# Designing a helical minibinder against an exposed protein sheet

A protein surface built from strands poses a chemical problem. Nonpolar side chains lie beside charged and polar ones, so a binder must cover the former without stranding the latter away from water. Here that surface belongs to a bacterial S-adenosyl-L-methionine hydroxide adenosyltransferase C-terminal domain-containing protein, and the binder is a helical miniprotein of 72 residues. All structures and outcomes described here are computed predictions, not laboratory measurements.

Target sequence: MHWSSVREAHGAVAGTVLHVDRFGNLVTSIRAEAFESFGAVSVRLAGRALPFVGTYGDLTPGQAGALVGGSGRLEIAVREGSAAARLRARRGTPVVVSRSSPVRRVRRRP

Starting binder: STPQEYAVMTALLIVLFEEIIEDPKMPKSEMRKRYKEIVREYRKMYRAGELSPKAVRALRSLMRQVRRKINA

Structure prediction before any mutation:
């Protein structure tokens, strides 16, 4: 009808971009409540990994990231830019939030 | 179900397989348990015609990677 279903399994929740706001941010169907119990999270937009941050100010200029916006939903933003344009994303683009694993940090060690 | 719902579920299945592949500490019993559950969902979608050819290829490739890790 209006929203894509949100699906959960094994400490992951999936949803979709609902709309692009006037700043170019992506507002998703995933409510903060769906992942608040996860602790640290990993976010993927159409398979692209994004950092999860506390506020927009935690991003560096040009950096893309995910955060809980004023809507109470997961949002994706680019500091000083458009997330929609930068990430080529629009309404319907799939997004997944999963529990962050310490193993992933180990695999990325320098 | 809608095309958006299919895309969402496909993205979820991909992430779930990748979590098995990328976790060096996951016990093989847990890998097998998760693999079975993800494949069950894949089969439901496949049978219902809810997966694009590209999605099928991507998911089957991930299934092979998980099986290799389980059997290593």
């Amino acid at each position: 009808m209006h929203w894509s279903s949100v699906r959960e399994a094994h400490g992951a929740v999936a949803g979709t971009v609902l709309h692009v706001d006037r700043f170019g941010n992506l507002v998703t169907s995933i409510r903060a409540e769906a992942f608040e119990s996860f602790g640290a999270v990993s976010v993927r937009l159409a398979g692209r990994a994004l950092p999860f941050v506390g506020t927009y100010g935690d991003l560096t200029p040009g950096q893309a990231g995910a955060l809980v916006g004023g809507s109470g939903r997961l949002e994706i933003a680019v500091r000083e830019g458009s997330a929609a344009a930068r990430l080529r994303a629009r309404r319907g683009t799939p997004v997944v939030v999963s529990r962050s694993s310490p193993v992933r940090r180990v695999r990325r060690r320098p | 179900s809608t095309p958006q719902e299919y895309a969402v579920m496909t993205a979820l299945l991909i992430v779930l397989f990748e979590e098995i592949i990328e976790d060096p500490k996951m016990p093989k019993s847990e890998m097998r348990k998760r693999y079975k559950e993800i494949v069950r969902e894949y089969r439901k979608m496949y049978r219902a015609g809810e997966l694009s050819p590209k999605a099928v290829r991507a998911l089957r490739s991930l299934m092979r990677q998980v099986r290799r890790k389980i059997n290593a």

Each trial mutates the template, meaning the best design so far, and is compared with it. Mutations always refer to the binder.

## The binder's loop and first two helices

Trial 1 makes D23E, and the variant is predicted to bind worse. Asp23, in the loop after helix 1, rests against target Val103. Glutamate keeps the charge but adds a methylene group, and the complex can no longer be modelled reliably. The extra length may suit this loop poorly.

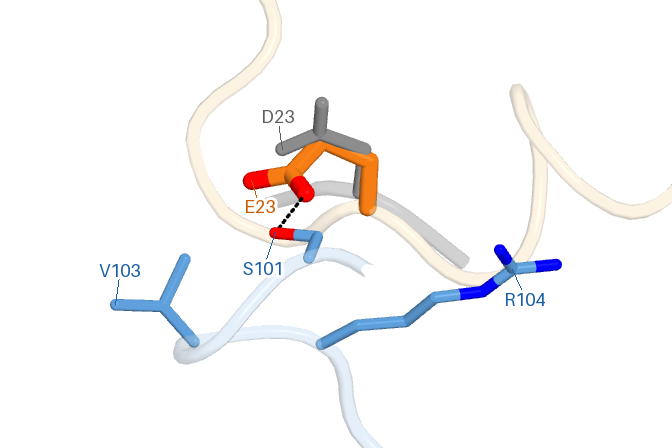
D23E near target Ser101, Val103 and Arg104, with the old side chain gray, the new one orange and target residues blue. The close-ups each come from a single predicted structure, whose polar contacts are dashed; the text counts only contacts that most of the models share.

Trial 2 introduces R34Y, and the predicted consequence for complex formation is a loss. Arg34, on helix 2, lies against target His10. With tyrosine, no dependable binding arrangement emerges, perhaps because a rigid ring cannot follow the path of a flexible arginine.

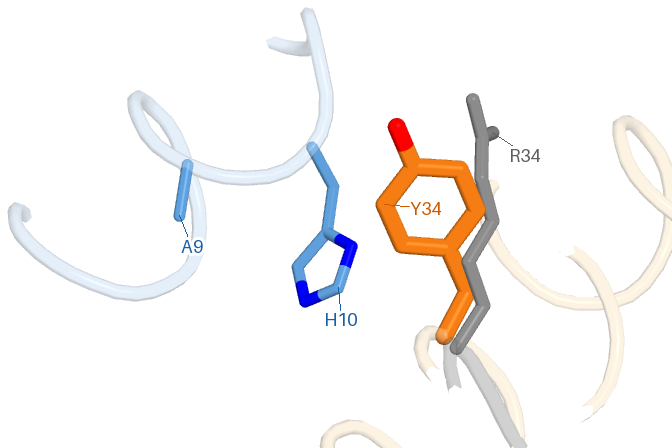
R34Y beside target Ala9 and His10.

With V8S in trial 3, the binder's hold is expected to loosen. Val8, on helix 1, covers target Ala14, Gly15 and Thr16. Serine is smaller and polar, so it probably covers this flat stretch poorly, and the binder's placement becomes uncertain. The starting design remains the template.

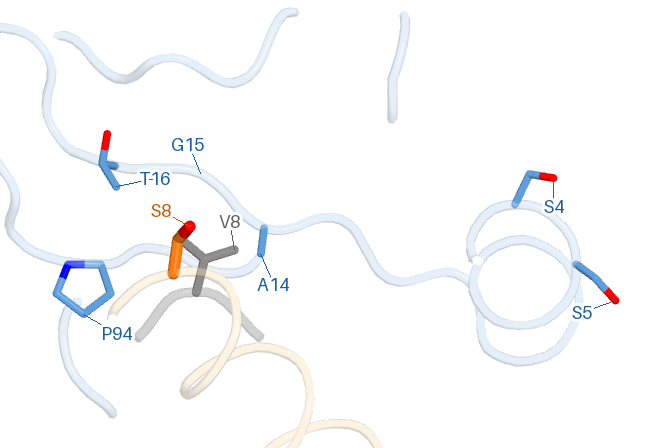
V8S with target residues including Ala14, Gly15 and Thr16.

## Helix 1 across the target's strands

In trial 4, E19Q is predicted to enhance affinity greatly. Glu19, late in helix 1, forms a hydrogen bond with target Ser98, whereas Gln19 bonds to the backbone of target His10. The amide can donate hydrogen bonds and carries no charge, so it may be easier to take out of water here. This variant becomes the template.

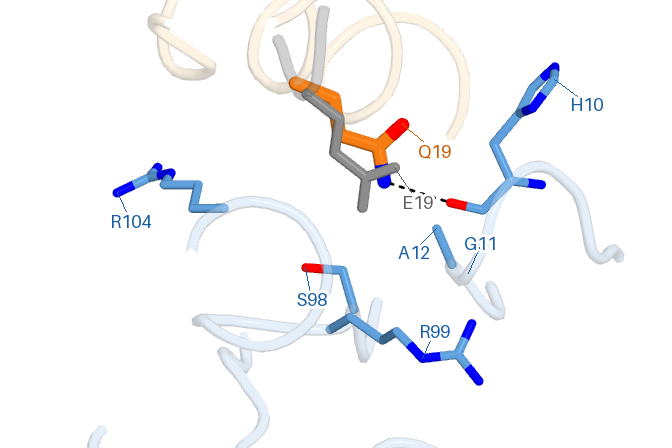
E19Q among target residues including His10, Gly11 and Ser98.

For the pair E18Q and Q19E in trial 5, predicted binding is far worse. Binder Glu18 forms a salt bridge with target Arg44, which neutral Gln18 only grazes. Glu19 returns to Ser98 and gives up the backbone bond, while binder Leu16 loses contact with His10. Reversing the previous mutation probably hurts, so the salt bridge's own share cannot be separated out.

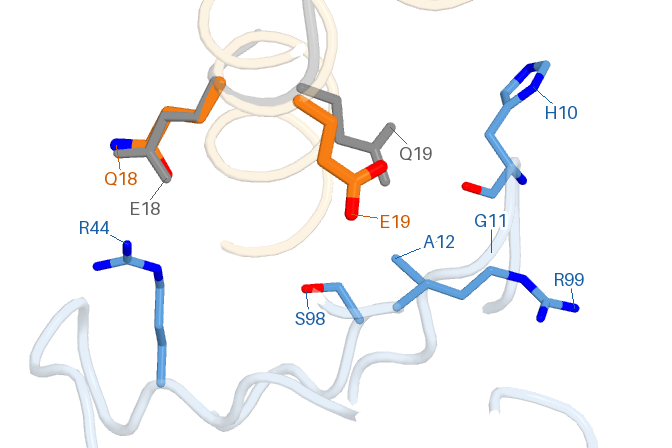
E18Q and Q19E with target residues including His10, Arg44 and Ser98.

Trial 6 makes L16Q, with a computed loss in binding. Leu16, on helix 1, sits against target Ala9 and His10, but glutamine scarcely reaches either. A salt bridge between binder Glu22 and target Arg104 also disappears. A polar amide seems a poor substitute for leucine's hydrocarbon surface at this spot.

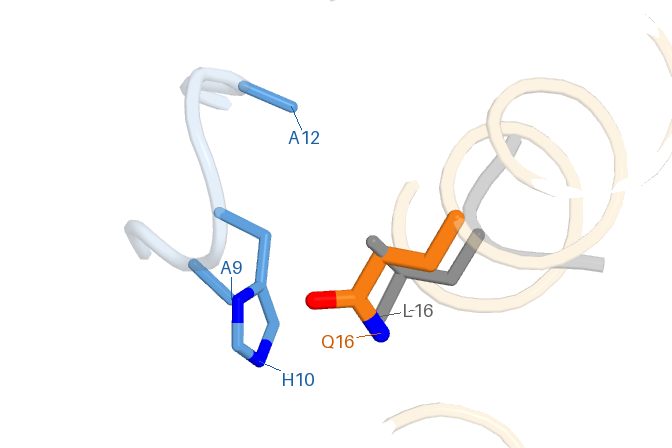
L16Q near target Ala9, His10 and Ala12.

When M9R and L12I are both present, in trial 7, the predicted hold loosens sharply. On helix 1, Met9 brushes target Arg7, while Leu12 lies across target Arg7, Ala12 and Ala14. The variant has no reliable modelled position. Arginine might repel Arg7, and isoleucine, branched close to the backbone, might fit badly, but the trial cannot distinguish these explanations.

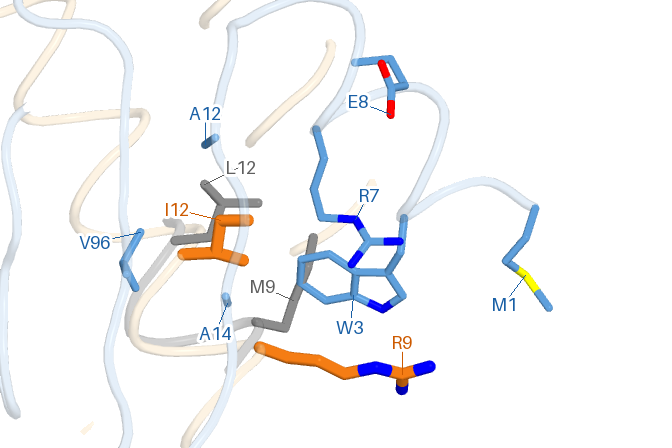
M9R and L12I with target residues including Arg7, Ala12 and Ala14.

In trial 8, V15I with P24A is predicted to reduce affinity greatly. Ile15 on helix 1 meets target Val96, just as valine does. Loop residue Pro24 skims target Arg104, whereas Ala24 has no lasting contact, and binder Ala11 loses target Pro94. The added bulk may shift the helix, or removing proline may relax the loop. The E19Q design is still the template.

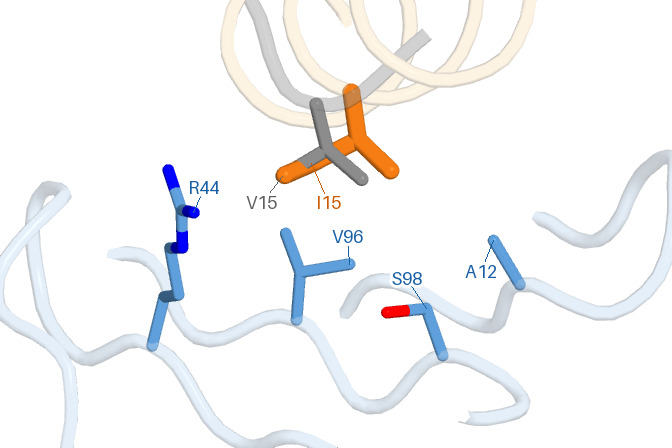
V15I near target Ala12, Arg44, Val96 and Ser98.

Trial 9 combines Q19M and K33S, and the variant is predicted to bind better. Met19 exchanges glutamine's bond to the His10 backbone for close contact with target Ser98. Position 33, on helix 2, has no stable target contact as either residue. The gain comes even though binder Leu16 loses His10 and binder Glu22 loses Arg104.

The backbone hydrogen bond is therefore dispensable, and what Gln19 and Met19 share is a long, uncharged side chain. Methionine is the more obvious source of the gain, but K33S may contribute. Both mutations enter the template.

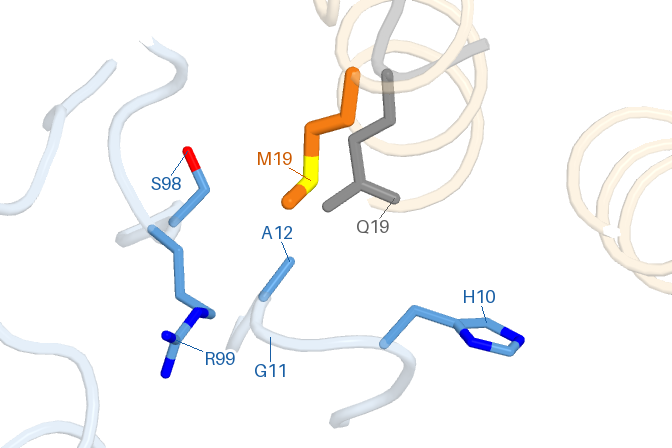
Q19M with target residues including His10, Ser98 and Arg99.

## The binder's outer surface and the patch around target Arg7

Trial 10 makes K25E, with essentially no predicted difference in complex formation. Neither lysine nor glutamate at this loop position engages the target steadily, which probably explains why reversing the charge matters so little.

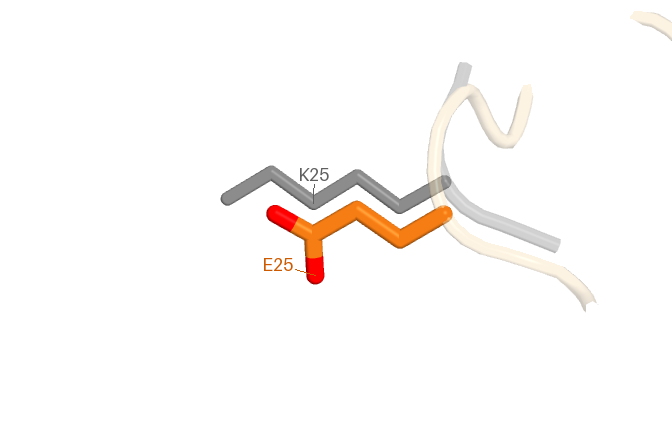
K25E, with no target residue close enough to draw.

With L12F and K54E in trial 11, the binder's hold is expected to stay about the same. Phe12 keeps leucine's contacts with target Arg7, Ala12 and Ala14 and extends to target Glu8 and Ala9, while binder Leu16 loses Ala9. Position 54, on helix 3, stays clear of the target. The ring may simply take over surface from its neighbour. Neither mutation is kept.

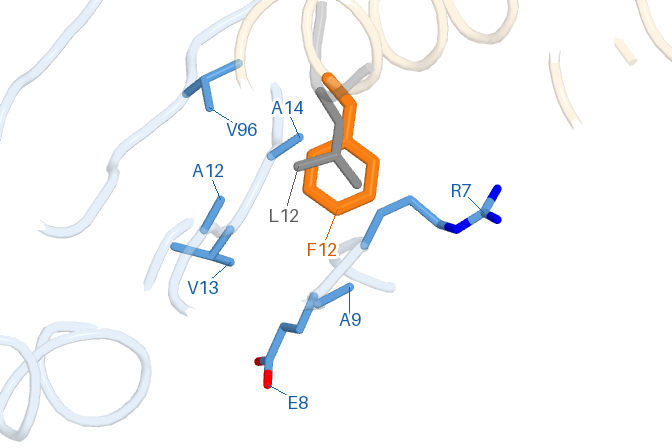
L12F with target residues including Arg7, Glu8, Ala9, Ala12 and Ala14.

In trial 12, E41I with S61D is predicted to preserve affinity. One removes a charge from helix 2 and the other adds one to helix 3, but neither position has a persistent target contact before or after.

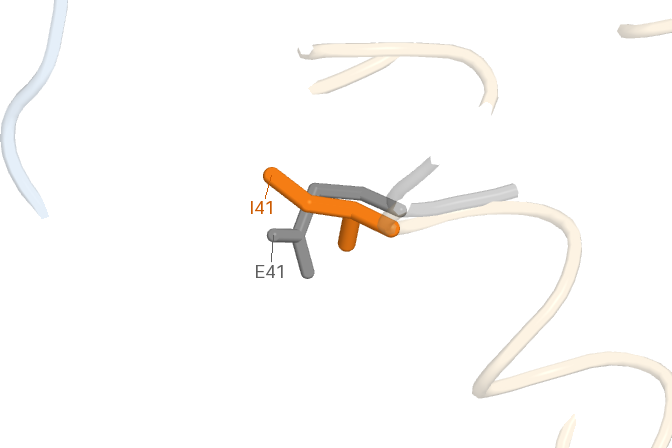
E41I, with no target residue near enough to show.

For the P53R variant in trial 13, predicted binding is about the same. Arginine replaces a rigid proline on helix 3, but neither residue finds a steady partner on the target. The template is unchanged.

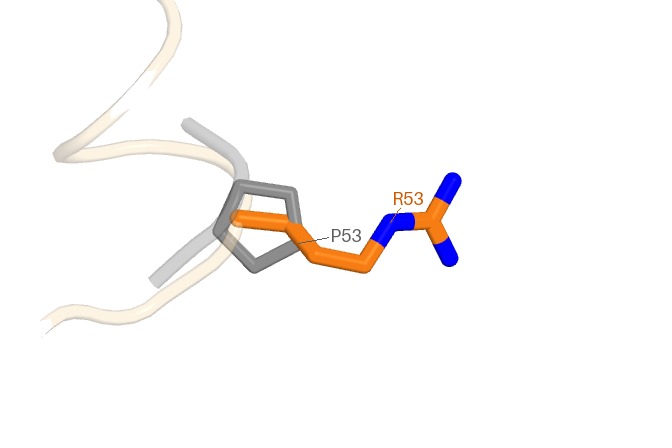
P53R, with no target residue within drawing range.

Trial 14 introduces Y6Q, and the computed result is a gain in binding. Position 6 lies on helix 1, yet neither tyrosine nor glutamine contacts the target consistently, so the contacts do not explain the gain. Glutamine's greater tendency to form helices is one possible reason. Y6Q joins the template.

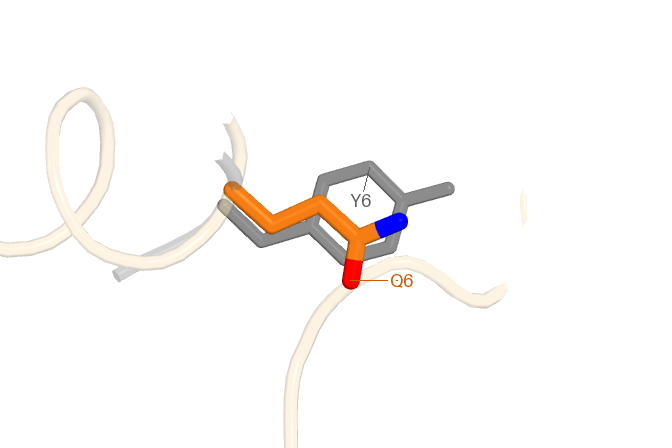
Y6Q, with no target residue close enough to draw.

Given M9Q in trial 15, the predicted hold stays much as it is. Met9 leans on target Arg7, and Gln9 keeps that contact while adding a hydrogen bond. Such a bond may do little more than replace one made with water. The mutation is not kept.

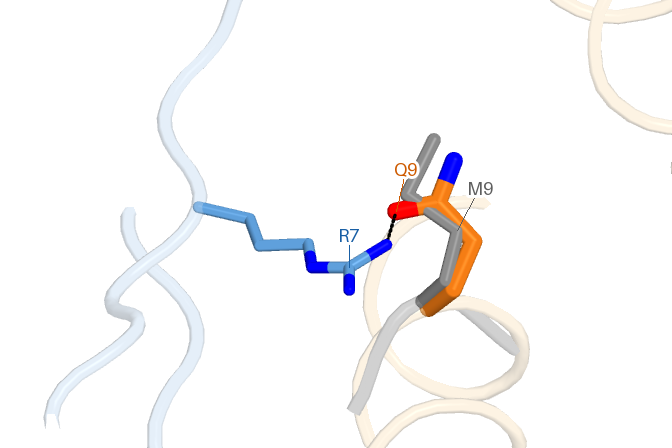
M9Q beside target Arg7.

## The loop after helix 1

In trial 16, D23W is predicted to reduce affinity greatly. Asp23 has no steady target contact in this template, yet tryptophan leaves the complex without a trustworthy model. Both replacements tried here are larger than aspartate, which suggests that its short side chain helps shape the loop or leaves needed room.

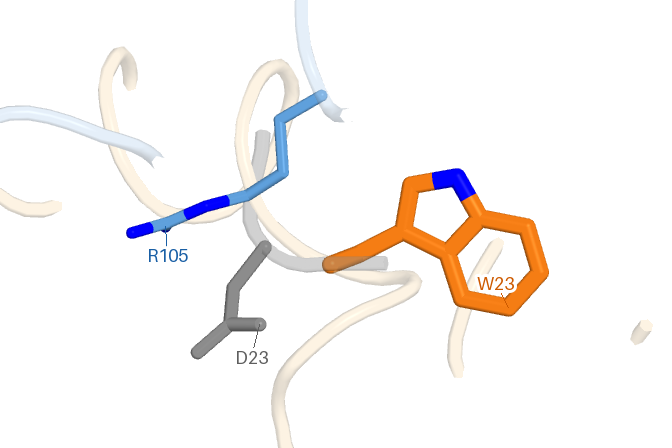
D23W near target Arg105, with the variant laid onto the earlier design's pose.

## The interface as a whole

The best design is the one from trial 14, carrying Y6Q, E19M and K33S. Its interface is modelled with confidence, and it is predicted to bind far better than the start.

Final binder: STPQEQAVMTALLIVLFEMIIEDPKMPKSEMRSRYKEIVREYRKMYRAGELSPKAVRALRSLMRQVRRKINA

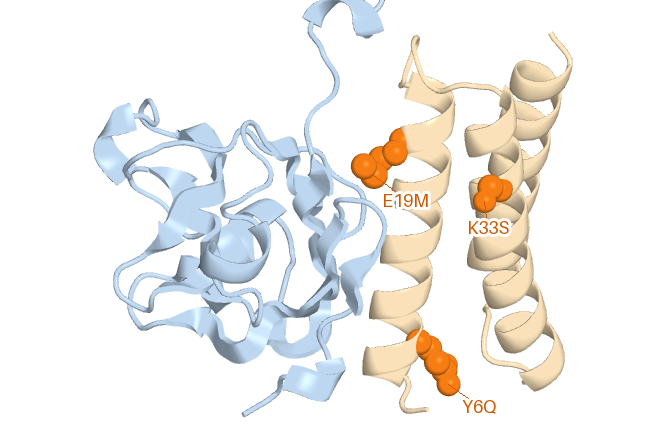
The final complex, with the target pale blue, the binder pale orange and side chains that differ from the start as orange spheres.

The predictions favor a nonpolar face on helix 1 laid across the target's strands. Binder Val8 covers target Ala14 to Thr16, Leu12 spans Arg7, Ala12 and Ala14, and Leu16 meets Ala9. Binder Ala7 and Ala11 face target Pro94, and Val15 faces Val96. Position 19 does best with a long, uncharged side chain, while position 9 accepts methionine or glutamine, and phenylalanine appears tolerated at position 12.

Polar residues border this face. Binder Gln4 hydrogen-bonds to target Thr16, Glu18 pairs with Arg44, and Arg34 and Glu37 on helix 2 meet His10. Of these, only Arg34 is tested alone. Away from the contacts, the predictions favor glutamine over tyrosine at position 6.

The models argue against small or amide-bearing polar substitutes such as Ser8 and Gln16, glutamate at position 19, tyrosine at 34 and larger side chains at 23. They also disfavor M9R with L12I and V15I with P24A, though only as pairs.